Interviewer: The target is 6-carboxy-5,6,7,8-tetrahydropterin synthase from Lactobacillus: MTKYHTYIFTTYLNASHAIRWIKGTGQAHPHTYEIRYSFHLNKDKLIQFNEIEEAIEKILKPFNNQFLNEVKPFDKTNPTLENLTNFLCDSFSEELEKANCSLDEISVSESPMRTYKITLN

The starting nanobody, numbered sequentially along its chain, is: QLQLVESGGGLVQAGGSLRLSCTASGRTYAMGWFRQGPGKEREFVALISRKGEITYYADSVKGRFTISRDNAKNTLYLQMNSLKSEDTAVYYCAAAKRFTIRAEDYLYWGKGTRVTVSS

Designer: All the structures and outcomes here are computed predictions, and none has been checked by experiment.

Interviewer: What does p.Ser49His/p.Arg102Asn do to the binder?

Designer: Computed binding goes down sharply. In the starting design, binder Arg102 lies against target His40 and Asn42, hydrogen-bonds to the Leu41 backbone and forms a salt bridge with Asp44. Asparagine lacks that reach and charge, though enlarging binder Ser49 beside target Asn121 may also matter. The mutant cannot be placed reliably on the target.

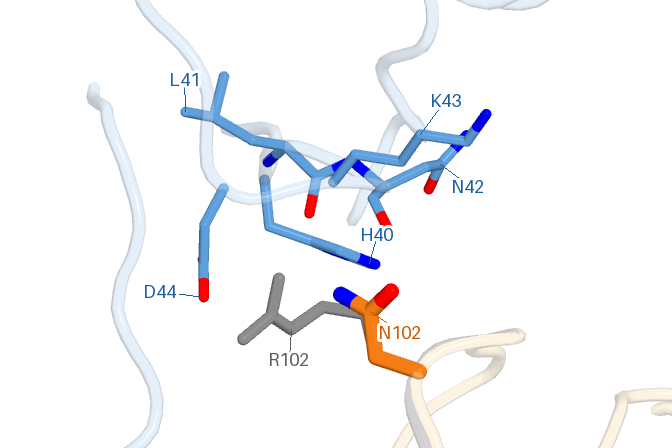
Binder edit p.Arg102Asn, with the old side chain gray and the new one orange, near target His40, Asn42 and Asp44 in blue. Here and below, any dashes link polar atoms that lie close in one sampled model; only those that persist from model to model count as bonds in the text.

Interviewer: What about p.Thr100Ile/p.Arg102Glu/p.Glu104Pro?

Designer: It takes computed binding far down, leaving no dependable pose. Isoleucine cannot make binder Thr100's hydrogen bond to target His40, glutamate would face the like charge of target Asp44, and proline restricts the backbone. Any of these could contribute.

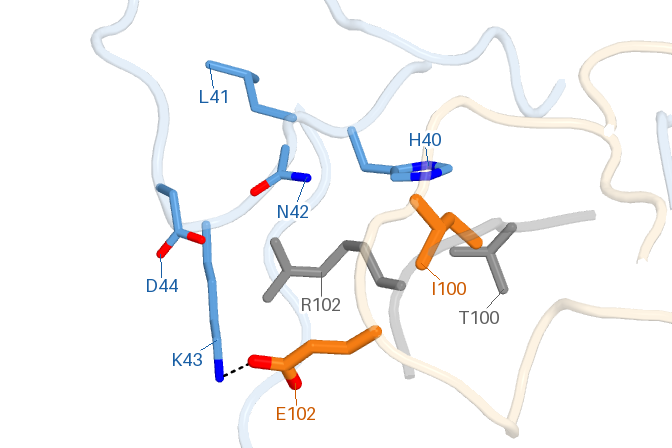
Edits p.Arg102Glu and p.Thr100Ile beside target His40, Asn42 and Asp44.

Interviewer: And p.Asp105Glu/p.Leu107Trp?

Designer: Computed binding drops steeply. Binder Asp105 rests on target Tyr4, and binder Leu107 on target Thr2. Both replacements are larger and might crowd the target's N-terminal stretch, but the mutant's placement is too uncertain to tell.

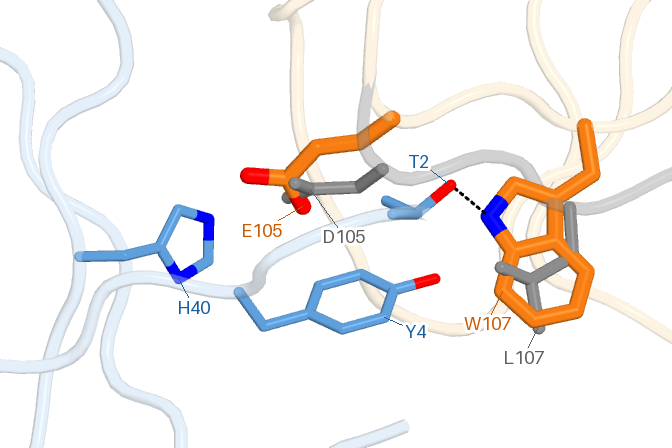
Edits p.Leu107Trp and p.Asp105Glu with target Thr2, Tyr4 and His40.

Interviewer: How does p.Lys97Tyr/p.Arg98Lys/p.Arg102Ser fare?

Designer: Computed binding goes a long way down, and no clear pose emerges. Binder Arg98 ordinarily contacts target Tyr4 and His40, hydrogen-bonds to Thr6 and the His5 backbone, and pairs with target Asp104. Lysine keeps the charge but probably cannot reproduce that network. The other two edits could share the blame.

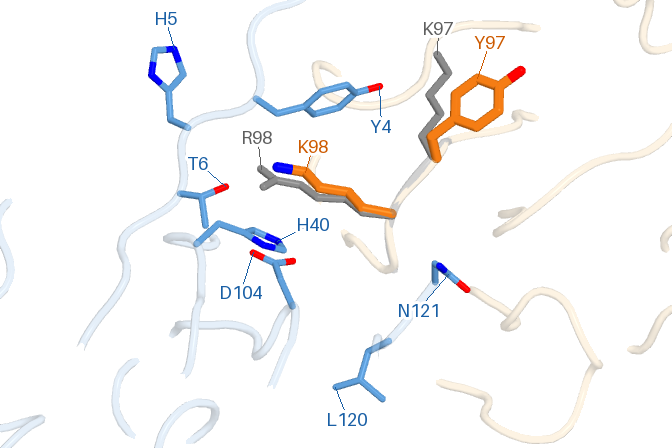
Edits p.Arg98Lys and p.Lys97Tyr near target Tyr4, Thr6, His40 and Asp104.

Interviewer: What happens with p.Ile101Arg?

Designer: Computed binding goes up, making this the best design so far. Arginine keeps isoleucine's contact with target Asn42 and adds a salt bridge to Glu97 on a target helix, the likely source of the gain. Binder Arg50 also picks up another hydrogen bond to target Asn121.

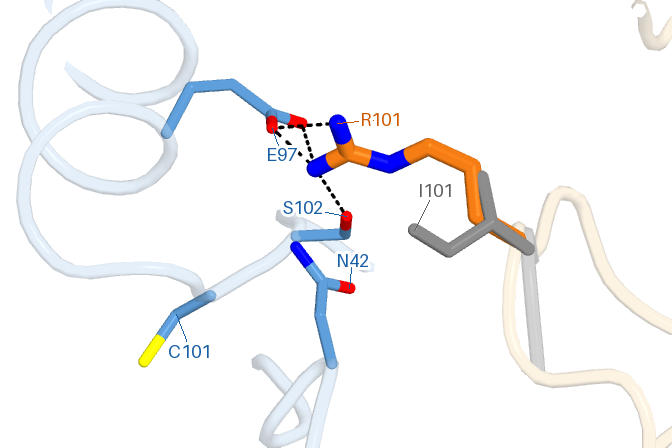
Edit p.Ile101Arg with target Asn42 and Glu97.

Interviewer: From there, what does p.Arg101Ile/p.Arg102Ser/p.Asp105Arg do?

Designer: It sends computed binding down heavily, with no trustworthy pose. The mutant removes the arginines that pair with target Glu97 and Asp44, and reverses a charge beside target Tyr4. An arginine elsewhere in the loop apparently does not compensate.

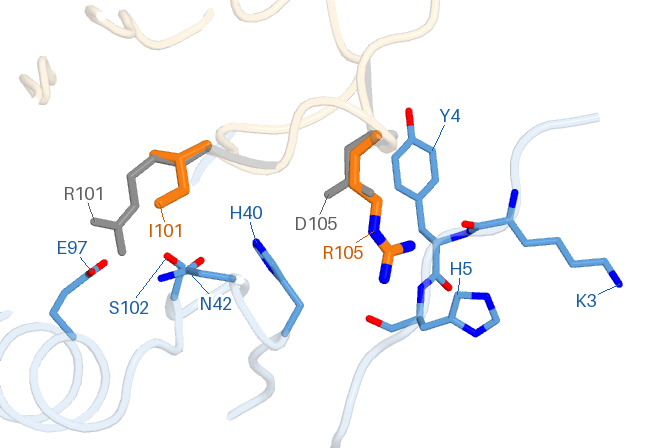
Edits p.Arg101Ile and p.Asp105Arg near target Tyr4, Asn42 and Glu97.

Interviewer: And p.Tyr56Arg/p.Arg102Leu?

Designer: Up goes computed binding, and both edits carry forward. Binder Tyr56 only grazes target Glu97, whereas arginine forms a salt bridge with it and hydrogen-bonds to target Ser93. Binder Leu102 stays against target His40 and Asn42 but gives up arginine's polar bonds, while binder Tyr29 gains contact with target Asn121. The new helix contacts plausibly outweigh the loss.

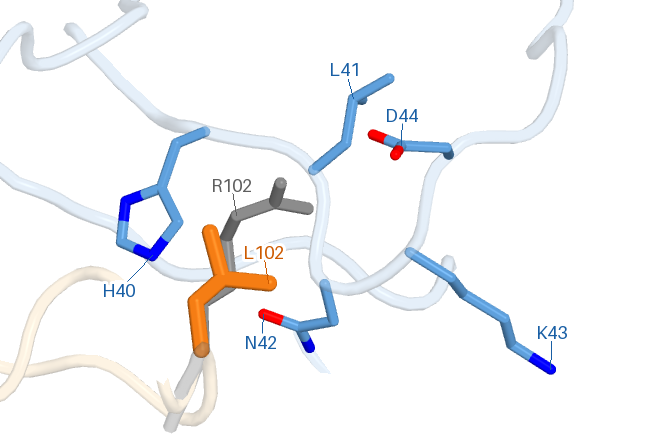
Edit p.Arg102Leu beside target His40, Asn42 and Asp44.

Interviewer: What comes of p.Tyr29Asp/p.Ile54Tyr/p.Arg56Tyr?

Designer: Computed binding falls far below the best design so far. Losing binder Arg56's bonds to target Ser93 and Glu97 is a reasonable suspect. The other edits alter contacts with target Asn121 and Leu120, however, and there is no reliable pose to inspect.

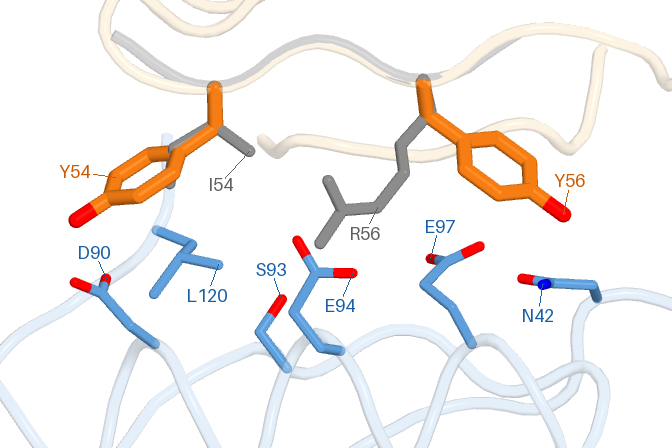
Edits p.Ile54Tyr and p.Arg56Tyr near target Asp90, Ser93, Glu97 and Leu120.

Interviewer: How about p.Ala30Gln/p.Lys97Met/p.Arg101Trp?

Designer: Computed binding goes down markedly, and the nanobody sits differently. Its Met97 now meets target Glu82 and Asn86, its Trp101 just brushes target Ile22, and its Gln30 finds no steady partner. Losing the salt bridge from binder Arg101 may help unseat it.

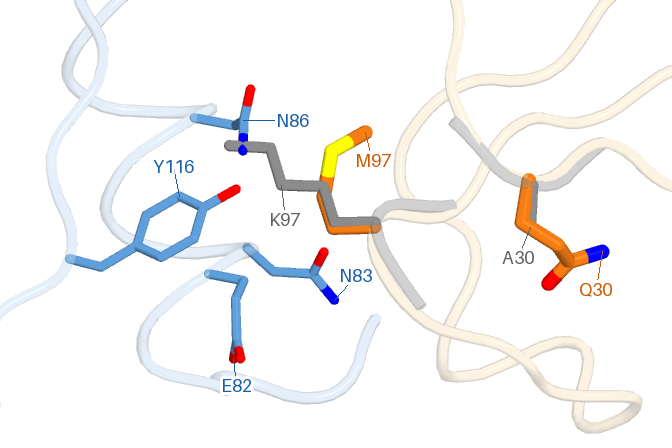
Edits p.Lys97Met and p.Ala30Gln with target Glu82 and Asn86.

Interviewer: And p.Arg56Tyr/p.Arg101Ile/p.Leu102Lys?

Designer: There is a large drop in computed binding, and the placement becomes uncertain. Both arginines that pair with target Glu97 are gone. A lysine that might reach target Asp44 is apparently not enough in exchange.

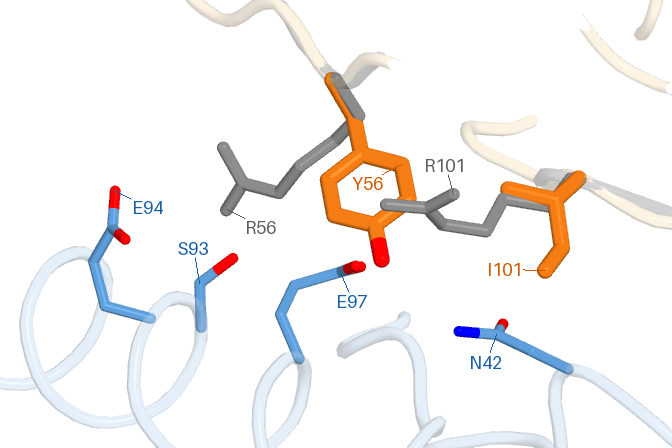
Edits p.Arg56Tyr and p.Arg101Ile near target Asn42, Ser93 and Glu97.

Interviewer: What does p.Arg50His/p.Phe99Thr/p.Leu102Arg give?

Designer: Computed binding stays about level, so the edits are not kept. Binder His50 retains the backbone hydrogen bond to target Asn121, and binder Thr99 trades packing for a backbone bond to target Leu120. Binder Arg102 regains its salt bridge to target Asp44, but binder Glu104 sits near that same negative charge. Gains and losses may cancel.

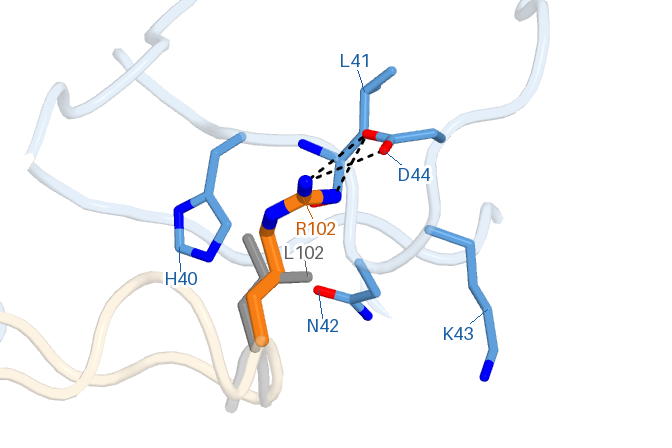
Edit p.Leu102Arg with target Leu41, Asn42 and Asp44.

Interviewer: What about p.Ile54Tyr/p.Phe99Tyr?

Designer: Computed binding is essentially unchanged, and the best design so far stands. Both tyrosines maintain contact with target Leu120. Binder Tyr54 also reaches target Cys89 and hydrogen-bonds to Asp90, so the contacts do not explain the lack of gain.

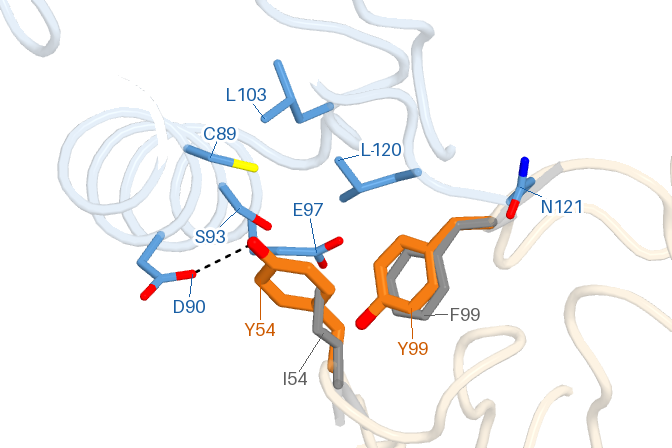
Edits p.Phe99Tyr and p.Ile54Tyr beside target Cys89, Asp90 and Leu120.

Interviewer: How does p.Arg50Gln/p.Arg56Gln do?

Designer: This mutant brings computed binding down sharply. Binder Gln50 keeps the backbone bond to target Asn121 but loses the additional hydrogen bond. Binder Gln56 hydrogen-bonds to target Ser102 instead of Ser93 and, being neutral, forms no salt bridge. Binder Lys62 now pairs with target Glu97, seemingly without making up the difference, and binder Leu107 leaves target Thr2.

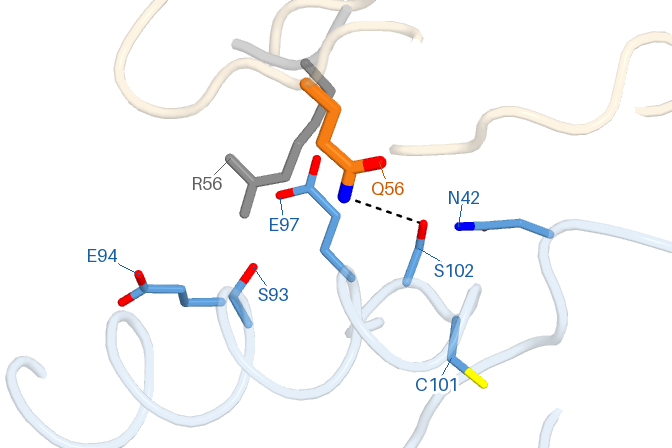
Edit p.Arg56Gln with target Ser93, Glu97 and Ser102.

Interviewer: And p.Tyr29Asp/p.Ile54Tyr/p.Leu102Arg?

Designer: Computed binding goes up, and all three edits join the best design so far. Binder Asp29 still touches target Asn121, and binder Tyr54 adds a hydrogen bond to target Asp90. Binder Arg102 recovers its bonds to target Leu41 and Asp44, though binder Glu104 again lies near Asp44. No edit can be credited alone. The first two also appear in the much weaker mutant that loses Arg56, so context seems to matter.

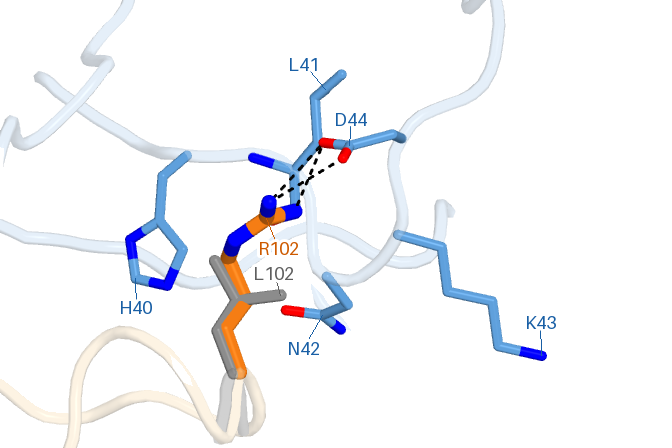
Edit p.Leu102Arg beside target His40, Leu41, Asn42 and Asp44.

Interviewer: What happens with p.Phe99Tyr/p.Arg101Tyr?

Designer: Computed binding goes down. Binder Tyr99 rests on target Leu120 as phenylalanine does. Binder Tyr101 still contacts target Asn42 but offers target Glu97 a neutral hydrogen bond in place of a salt bridge, which suggests that charge counts here.

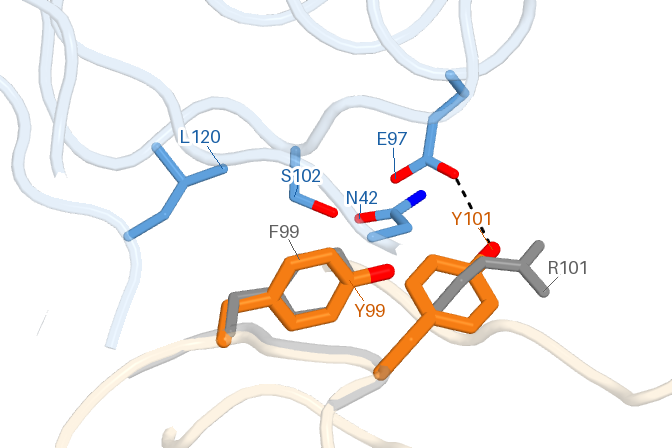
Edits p.Phe99Tyr and p.Arg101Tyr near target Asn42, Glu97 and Leu120.

Interviewer: How about p.Tyr54His/p.Lys97Tyr?

Designer: Computed binding falls steeply, and the pose changes. Binder His54 holds neither target Asp90 nor Leu120, while binder Tyr97 lies against target Glu82 and hydrogen-bonds to Asn86. The original lysine only skims the target, so its contacts do not explain the move.

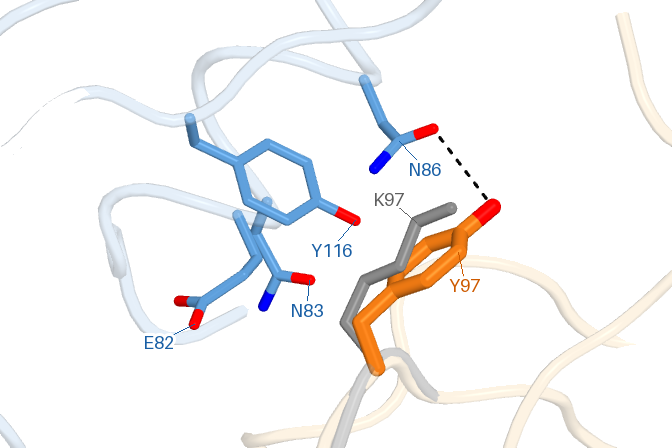
Edit p.Lys97Tyr with target Glu82 and Asn86.

Interviewer: What does p.Arg98Met/p.Phe99Tyr do?

Designer: It pulls computed binding far down, with no convincing placement. Methionine cannot replace binder Arg98's hydrogen bond to target Thr6 or its salt bridge with target Asp104. That is the likelier cause, since the other mutants with Tyr99 stay in place.

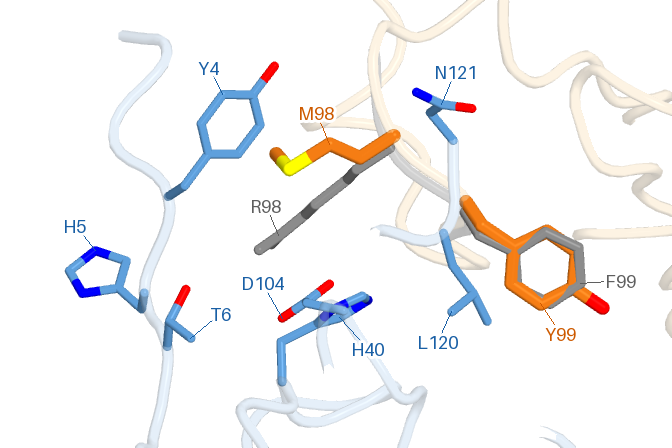
Edits p.Arg98Met and p.Phe99Tyr near target Tyr4, Thr6, Asp104 and Leu120.

Interviewer: And p.Arg50Gln/p.Thr100Asn?

Designer: Computed binding goes down by a wide margin. Binder Gln50 retains the backbone bond to target Asn121 but loses the other hydrogen bond. Binder Asn100 still bonds to target His40 and now leans on it, while binder Arg102 loses its contact there. These modest shifts do not fully explain so large a drop.

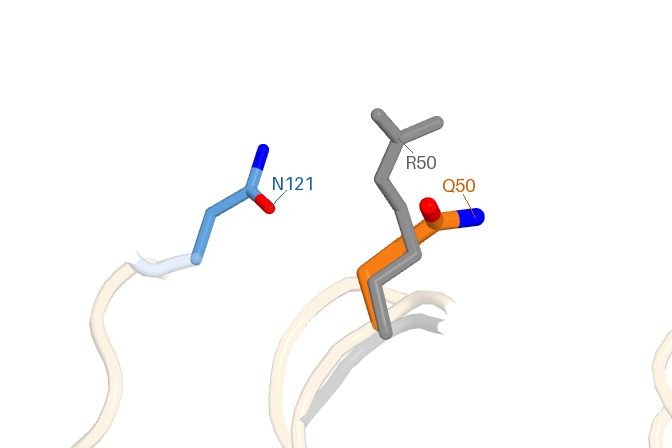
Edit p.Arg50Gln beside target Asn121.

Interviewer: Which design ranks highest overall?

Designer: The one carrying p.Tyr29Asp/p.Ile54Tyr/p.Tyr56Arg/p.Ile101Arg, with binder position 102 back at its original arginine. Its computed binding is far above the starting design's, and its interface is predicted with confidence. Its sequence is: QLQLVESGGGLVQAGGSLRLSCTASGRTDAMGWFRQGPGKEREFVALISRKGEYTRYADSVKGRFTISRDNAKNTLYLQMNSLKSEDTAVYYCAAAKRFTRRAEDYLYWGKGTRVTVSS

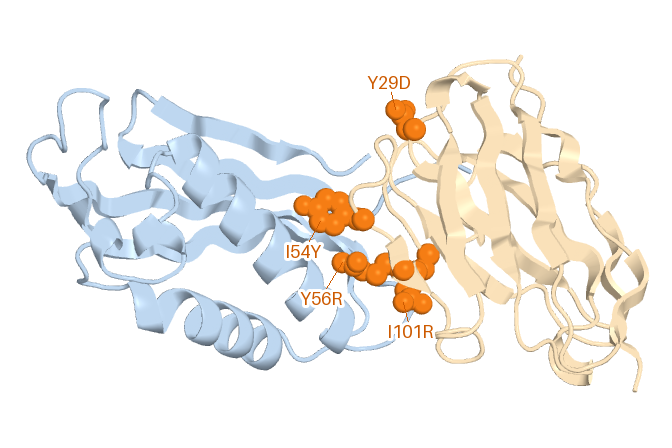
The whole final complex, with the target pale blue, the binder pale orange and side chains that differ from the start as orange spheres.

Interviewer: So what does this target want from a binder?

Designer: The predictions favor long, positive side chains facing its acidic residues: binder Arg56 and Arg101 at target Glu97, and binder Arg98 at target Asp104. Only Arg101 is supported by an edit made alone. Binder Arg102 suits target Asp44, although leucine, which preserves packing on target His40 and Asn42, also serves when Arg56 and Arg101 are present.

Around these, the favored binder has Tyr54 and Phe99 covering target Leu120, with the tyrosine also bonding to target Asp90. Position 99 appears fairly tolerant. The binder's Arg50 and Thr100 supply hydrogen bonds to target Asn121 and His40, and its Asp105 and Leu107 rest on target Tyr4 and Thr2.

The predictions argue against removing the positive charges around target Glu97 or replacing binder Arg98. On evidence from combined edits, they also disfavor short polar or acidic residues at binder position 102, glutamine at 50, and replacements for binder Lys97 or Thr100, as well as enlarging 105 and 107 together.